Substitutions in an antibody Fv designed against a Methanoculleus methyltransferase

Target, possibly a single domain of the enzyme: MLMVTVICFLDNPKVAFREVKRVLLPQGTLVIGFIEREGRIARRYLEERGKHRFLSRARFYSYDEVLGYLRDTGFRELHVESHVGFCVIASQKI

Starting Fv: VH: QVQLQQSGAELVKPGASVKLSCKASGYTFTLGFNQWVKQRPGQGLEWIGEIFTLIDLINYNQKFKGKATLTVDTSSSTAYMQLSSLTSEDSAVYYCANPFASYHYWGQGTTLTVSS VL: DVVMTQTPLSLPVSLGDQASISCRSSQSLLESNGNTYLHWYLQKPGQSPKLLIYKVSNRASGVPDRFSGSGSGTDFTLKISRVEAEDLGVYFCSQPNYDPTTFGGGTKLEIK

Predicted complex (target, then binder):
């Protein structure tokens, strides 16, 4: 399963991750792409915040927060890549 | 395997515009950055700008604002760079780079020659 | 802009020598997430640049272990433990995390 950029619009990412676990087969994978709070992309996005009201609705999570939510909901990380504040975590259902 | 195939060499006159292309294959196009880099002969590398394809976030080097216009076509997995008001200073090799992770993939380069 | 300064500009070597290339940034490349965004590229004659090392010390796929990167903050080093003919070319350091992305001026590794 692939989840890209939706995390910054979720009030509670754990709820989404629990639902993914429920529908995945054993040993199933969840791949998550997200904008990290720390980095160039989030900084650029926030600089544009004052131009449009919609830009202030995004909530950026750190890598550590997303990793913690995955672990708390029964996933282990297999692979992590990060590029200028965009992170991709490949994870596996335990 | 990731490949970036750039359009062929261009010979153009001063004052014209040109549109260079970079077709991506072997990865999910929307998850990558589409970046452009200029290299004049015997010179270093200058970063022109990028599009973060997923949210269409465009970021230009200030030196190239007004000179370069970056676009993407997700249906064809192709990034474009238009260069306007060409001068001899625009003669260079132009690379696209699309590092899904960590700047791994560069195109072969497109040579642009601006000559009167 | 973050200025990236490489030394030396030219590094003549004999095959089998150790080579060392320095890169200094005008500000720290350490991000608050703990990552240091400093990359090294090799451009062989007539080719496009290719990623060699990312985030200071991580070798890109297919890069031999004779290449190693080190450093922190503003000072970084690329080492080649035993130079081979295929290693000749121009080496660039780069920082991609502060606008605009900037590159060092290059270090040409060439035969004495």
């Amino acid at each position: 399963m692939l989840m890209v950029t939706v995390i910054c619009f979720l009030d509670n990412p754990k709820v989404a991750f629990r639902e993914v676990k429920r529908v995945l087969l054993p040993q199933g994978t969840l791949v998550i792409g997200f904008i990290e709070r720390e980095g160039r992309i989030a900084r650029r996005y926030l600089e544009e915040r004052g131009k449009h009201r919609f830009l202030s609705r995004a909530r950026f999570y750190s890598y550590d927060e997303v990793l913690g939510y995955l672990r708390d909901t029964g996933f282990r990380e297999l692979h992590v890549e990060s590029h200028v504040g965009f992170c991709v975590i490949a994870s596996q259902k335990i | 395997q990731v490949q970036l195939q750039q359009s062929g060499a261009e010979l153009v006159k001063p004052g014209a515009s040109v549109k260079l292309s970079c077709k991506a294959s072997g990865y999910t196009f929307t998850l990558g950055f589409n970046q452009w880099v200029k290299q004049r002969p015997g010179q270093g590398l200058e970063w022109i700008g990028e599009i973060f394809t997923l949210i269409d976030l465009i970021n230009y080097n200030q030196k190239f604002k007004g000179k370069a216009t970056l676009t993407v076509d997700t249906s064809s997995s192709t990034a474009y760079m238009q260069l306007s008001s060409l001068t001899s200073e625009d003669s260079a090799v132009y690379y696209c780079a699309n590092p899904f992770a960590s700047y791994h993939y560069w195109g072969q380069g497109t040579t642009l020659t601006v000559s009167s | 802009d973050v200025v990236m300064t490489q030394t030396p500009l030219s590094l003549p070597v004999s095959l089998g020598d150790q080579a060392s290339i320095s890169c200094r940034s005008s500000q720290s490349l350490l991000e608050s997430n703990g990552n240091t965004y400093l990359h090294w590229y090799l451009q062989k004659p007539g080719q496009s640049p290719k990623l060699l090392i990312y985030k200071v010390s991580n070798r890109a796929s297919g890069v031999p272990d004779r290449f190693s990167g080190s450093g922190s903050g503003t000072d970084f080093t690329l080492k080649i433990s035993r130079v081979e003919a295929e290693d000749l070319g121009v080496y660039f350091c780069s920082q991609p995390n502060y606008d605009p992305t900037t590159f060092g001026g290059g270090t040409k590794l060439e035969i004495k």

The site combined helical residues (Arg40, Ile41, Arg43, Arg44, Tyr45), strand residues (Val4, Ile35, Glu81, Ser82, His83, Phe86, Val88) and loop residues (Thr5, Glu36, Glu38, Gly39, Val84). Antibody residues carry H: or L: for the heavy or light chain and are numbered sequentially along each; unprefixed residues belong to the target. All structures and effects on binding were computed, not measured. Each variant was built on and compared with the incumbent, the best design so far.

1. The first variant had glutamate in place of L:Tyr37, which grazed Ser82, Val84 and Gly85 from CDR-L1. It was superior by the score and became the incumbent. The glutamate packed against His83 and Val84 and hydrogen-bonded to the Val84 backbone, probably anchoring the loop better, although L:Glu31 lost its salt bridge to Arg43 in this model.

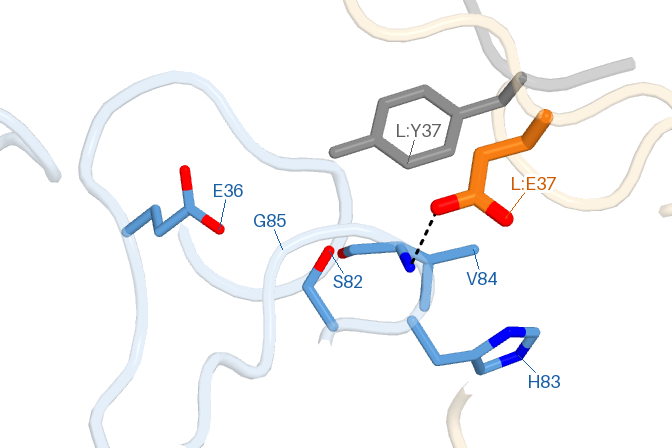
Glutamate in place of L:Tyr37 near Ser82, His83 and Val84, with the old side chain gray, the new one orange and target residues blue. In every panel, a dashed line is a polar contact in that particular model; the text follows the consensus of the predictions, so the two can differ.

2. Serine was put in place of H:Phe100, which lay against Phe86 and Val88, and glutamine in place of H:His104, which had no steady contact. The pair was predicted to bind worse. Serine only brushed His83 and glutamine stayed unengaged, so lost hydrophobic packing was the likelier cause.

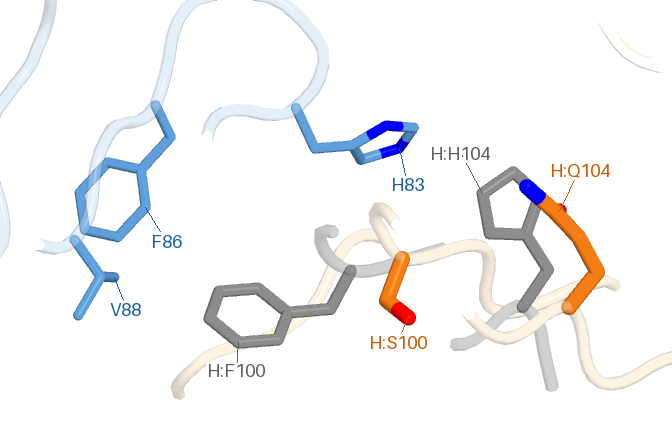
Serine in place of H:Phe100 and glutamine in place of H:His104, with His83, Phe86 and Val88.

3. Arginine in place of H:Asn59, which rested on Arg44, was predicted to destabilize the complex. The new side chain packed against Arg40 and Arg44, whose positive charges presumably repelled its own.

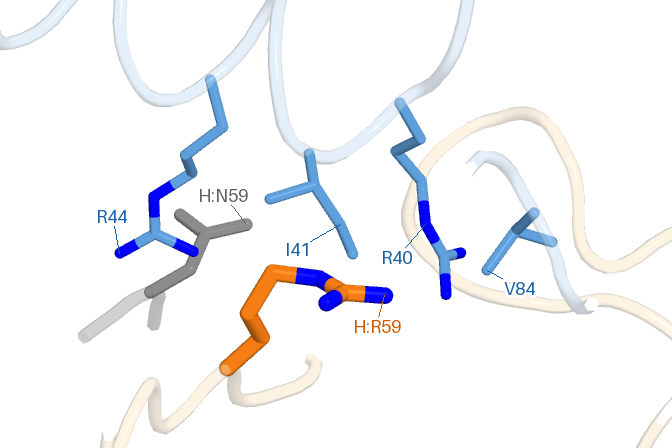
Arginine in place of H:Asn59, beside Arg40 and Arg44.

4. This variant combined isoleucine in place of H:Pro99, which packed on His83, with glutamate in place of L:Asp99, then only loosely touching Arg40 and Arg44. It was predicted to bind better, and both substitutions were kept. Isoleucine hardly met His83, but the longer acid formed salt bridges with both arginines. Its extra reach was a plausible explanation, though untested alone.

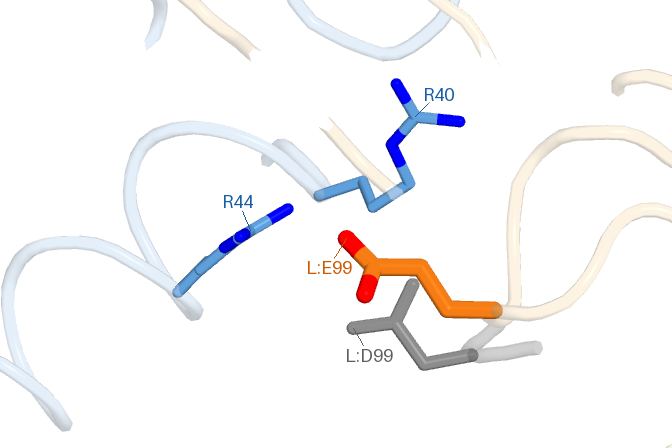
Glutamate in place of L:Asp99, with Arg40 and Arg44.

5. Asparagine went in place of L:Glu31, which was again salt-bridged to Arg43, and leucine in place of L:Pro96, which touched Val84 and bonded to Arg40 through its backbone. The result was inferior by the score. Leucine kept the backbone bond but left Val84, while the neutral asparagine gave up the salt bridge, a likely cost.

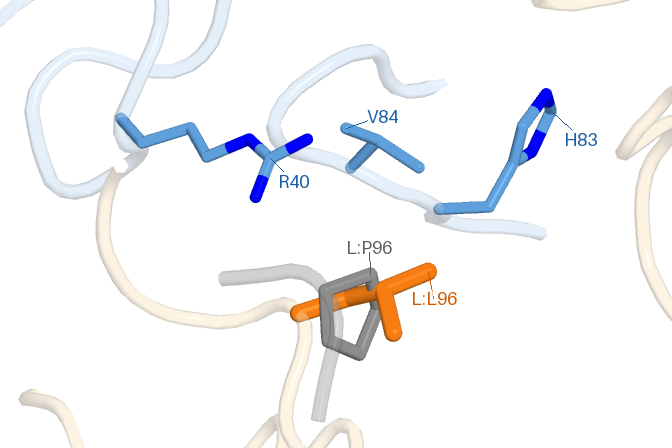
Leucine in place of L:Pro96, with Arg40, His83 and Val84.

6. Leucine in place of H:Ile55, which nestled among Thr5, Ile35, Ile41 and Phe86, accompanied threonine in place of H:Ala101, which touched Glu81. The score was essentially unchanged, and the incumbent stayed. Leucine kept the same partners, suggesting that either aliphatic shape fitted. Threonine added Ser82 packing and a backbone hydrogen bond to His83 without net benefit.

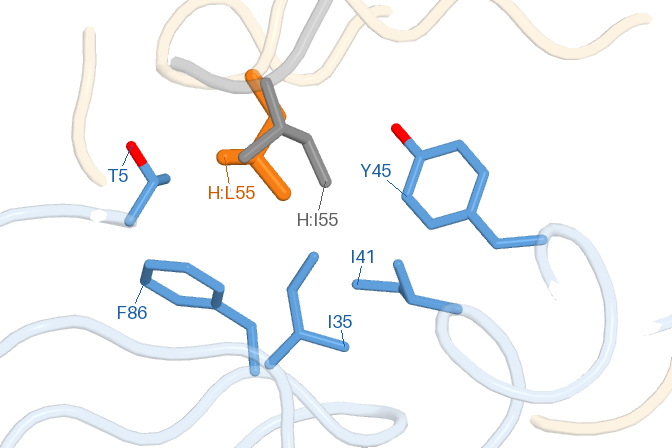
Leucine in place of H:Ile55, among Thr5, Ile35, Ile41 and Phe86.

7. Arginine was tried in place of L:Glu31, the partner of Arg43, with phenylalanine in place of L:Tyr98, which skimmed the same residue. Predicted binding worsened. Phenylalanine remained peripheral, and arginine merely brushed Glu36, Glu38, Gly39 and Gly85. Reversing the charge apparently sacrificed one salt bridge without earning another.

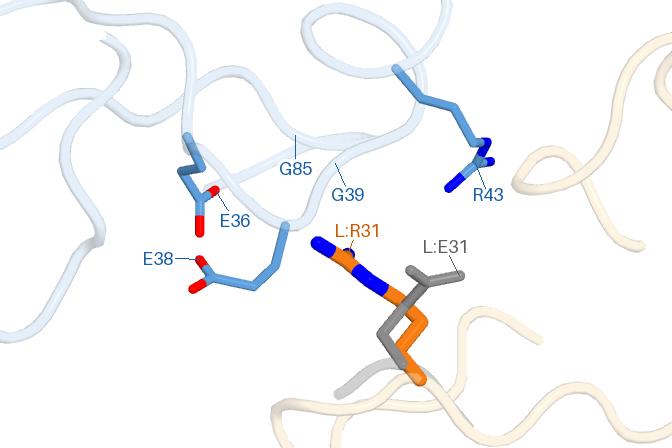
Arginine in place of L:Glu31, with Glu36, Glu38 and Arg43.

8. Glutamine stood in place of L:Glu31, which paired with Arg43, and tyrosine returned in place of L:Glu37, which bonded to the Val84 backbone. This variant was far inferior by the score. Tyrosine still packed on Val84 and hydrogen-bonded to Ser82, but both glutamates' polar interactions were gone, and the losses may have compounded.

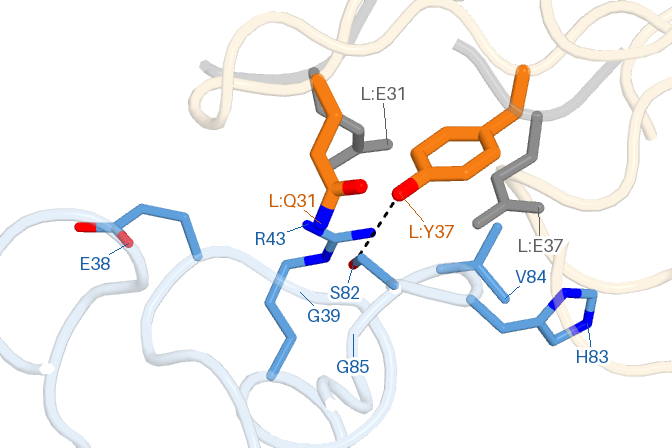
Tyrosine in place of L:Glu37 and glutamine in place of L:Glu31, with Arg43, Ser82 and Val84.

9. Arginine in place of H:Ala101, which lay on Glu81, came with leucine in place of L:Glu31, the acid facing Arg43. Together they were predicted to destabilize the complex greatly. Arginine gained a salt bridge to Glu81, but the Arg43 bridge vanished and H:Phe100 left Val88. The new ion pair seemingly could not offset these losses.

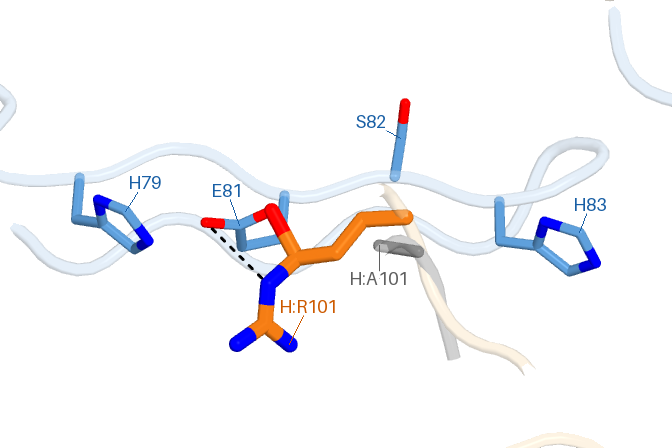
Arginine in place of H:Ala101, with Glu81, Ser82 and His83.

10. The next variant had isoleucine in place of H:Gln35, which just reached His83, and leucine in place of H:Phe52, which packed on Phe86. It was predicted to bind worse. Isoleucine made no lasting contact; leucine still met Phe86, which exchanged H:Phe100 for H:Phe33 as a neighbor. The smaller side chain may have covered Phe86 less well, but the contacts gave no firm explanation.

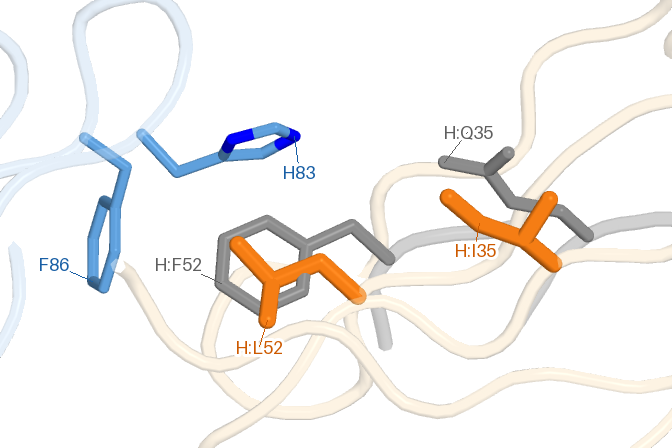
Leucine in place of H:Phe52 and isoleucine in place of H:Gln35, with His83 and Phe86.

11. Threonine in place of H:Glu50, which formed a salt bridge with Arg40, was joined by alanine in place of H:Phe52, which sat against Phe86. By the score, this was much inferior. No reliable binding arrangement emerged, perhaps because CDR-H2 had lost a charged anchor and a hydrophobic one at once.

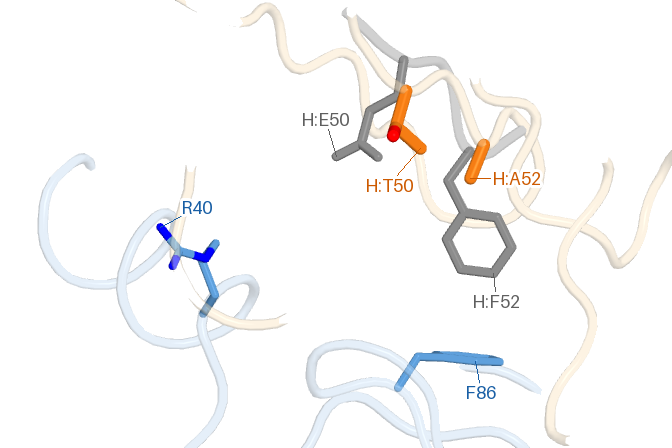
Threonine in place of H:Glu50 and alanine in place of H:Phe52, with Arg40 and Phe86.

12. Proline in place of H:Leu54, which contacted Val4 and Phe86, left predicted stability about level and was not retained. It packed on Val4 and Thr5, while H:Phe52 gained Ile35 and Ile41 and other contacts lapsed. A compact nonpolar residue appeared sufficient here.

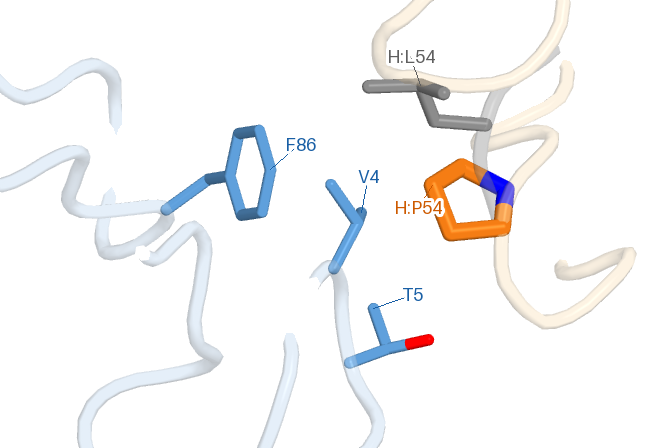
Proline in place of H:Leu54, with Val4, Thr5 and Phe86.

13. Phenylalanine was introduced in place of H:Ile99, which scarcely touched His83, and threonine in place of L:Glu31, which engaged Arg43. The variant was inferior by the score. The ring came into no fuller contact with His83, threonine touched nothing steadily, and L:Glu99 lost its bridge to Arg40. Poorer charge pairing probably contributed.

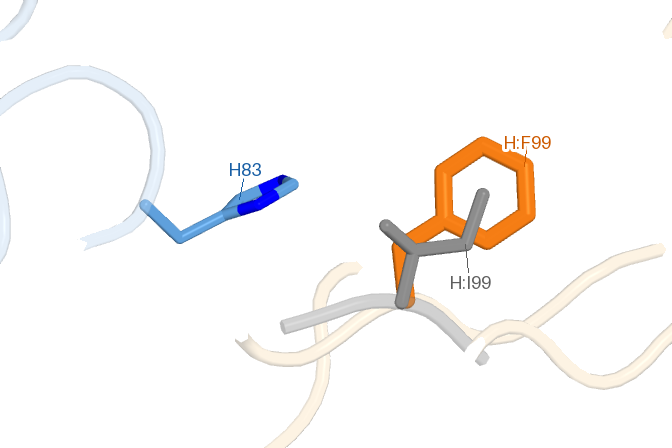
Phenylalanine in place of H:Ile99, beside His83.

14. Tryptophan in place of H:Ile99 and glutamine in place of H:Ser102 altered residues that lightly touched His83 and Glu81, respectively. The combination was predicted to destabilize the complex. Both new residues packed on those partners, and tryptophan hydrogen-bonded to His83. However, H:Phe100 lost Glu81 and Ser82, so the added bulk may have disturbed CDR-H3.

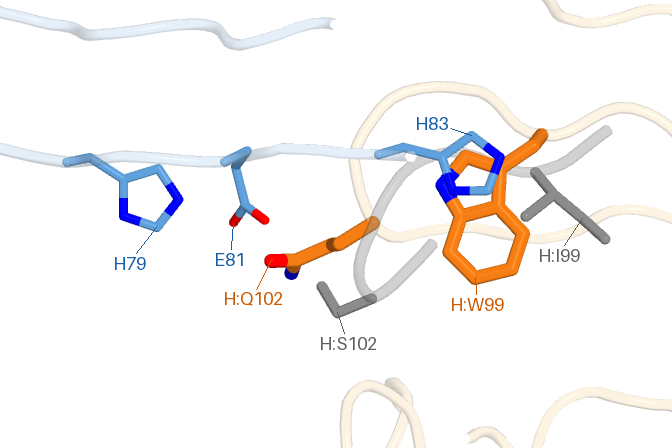
Tryptophan in place of H:Ile99 and glutamine in place of H:Ser102, with Glu81 and His83.

15. Valine went in place of H:Ile99, still marginal at His83, and alanine in place of L:Pro96, which touched Val84 and bonded to Arg40. This variant was predicted to stabilize the complex and became the incumbent. Valine packed on His83, alanine kept the backbone bond to Arg40 while releasing Val84, and the H:Ala101 backbone bonded to His83. Smaller side chains may have allowed closer seating, though their separate effects were unresolved.

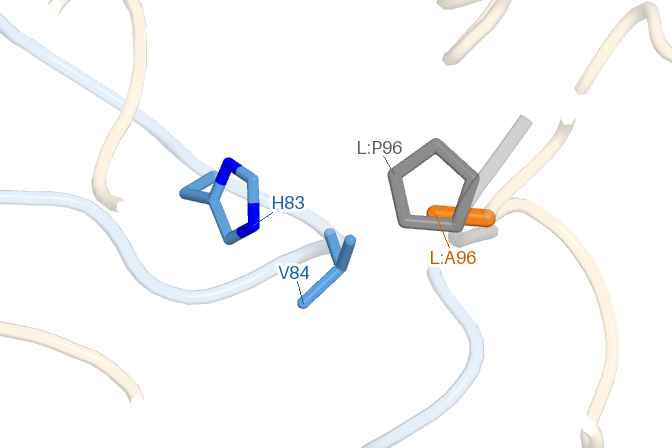
Alanine in place of L:Pro96, with His83 and Val84.

16. Arginine in place of H:Leu54, which lay on Val4 and Phe86, was paired with glutamine in place of L:Glu99, which bridged Arg40 and Arg44. The design was predicted to bind worse. Arginine only grazed Val4 and Thr5, and glutamine made neither salt bridge. Either the lost nonpolar packing or the lost charge could have been responsible.

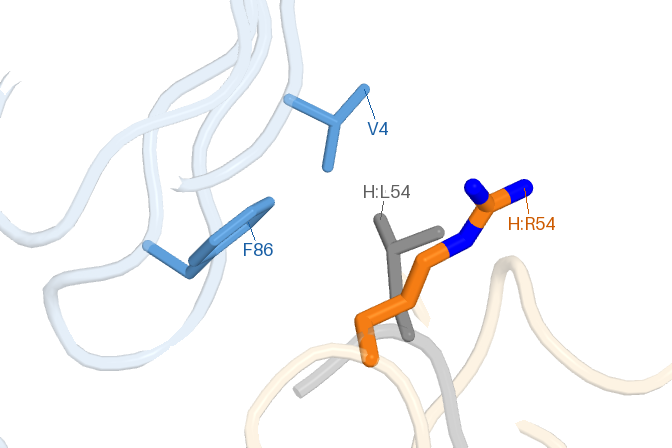
Arginine in place of H:Leu54, with Val4 and Phe86.

Variant 15 was the best overall, carrying H:Val99, L:Glu37, L:Ala96 and L:Glu99. It was far superior to the start by the score, although its interface was predicted with only moderate confidence.

Final Fv: VH: QVQLQQSGAELVKPGASVKLSCKASGYTFTLGFNQWVKQRPGQGLEWIGEIFTLIDLINYNQKFKGKATLTVDTSSSTAYMQLSSLTSEDSAVYYCANVFASYHYWGQGTTLTVSS VL: DVVMTQTPLSLPVSLGDQASISCRSSQSLLESNGNTELHWYLQKPGQSPKLLIYKVSNRASGVPDRFSGSGSGTDFTLKISRVEAEDLGVYFCSQANYEPTTFGGGTKLEIK

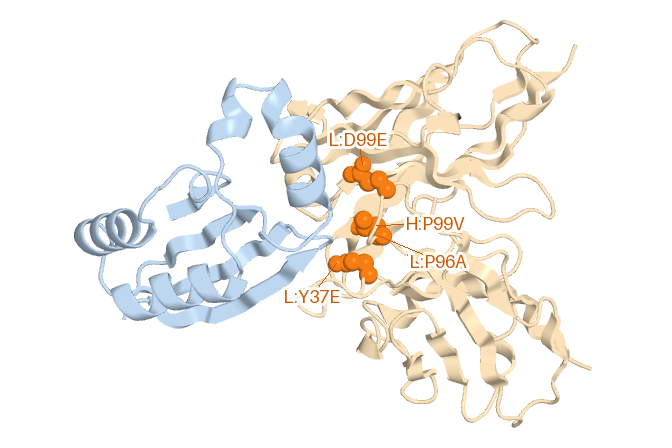
The final complex, with the target pale blue, the binder pale orange and side chains differing from the start as orange spheres.

The predictions favored acids facing the target's basic helix: H:Glu50 at Arg40, L:Glu99 at Arg40 and Arg44, and L:Glu31 at Arg43. Every variant lacking L:Glu31 fared worse, though each carried a second substitution. They also favored L:Glu37 at the Val84 backbone and nonpolar cover for the patch around Phe86, with phenylalanine at H:52 and H:100, isoleucine or leucine at H:55, and leucine or proline at H:54. Small residues at H:99 and L:96 did best together. The changes to avoid, on these predictions, were positive charge beside Arg40 and Arg44, removal of the acids, trimming of the two phenylalanines, and bulky rings at H:99, even when they added contacts.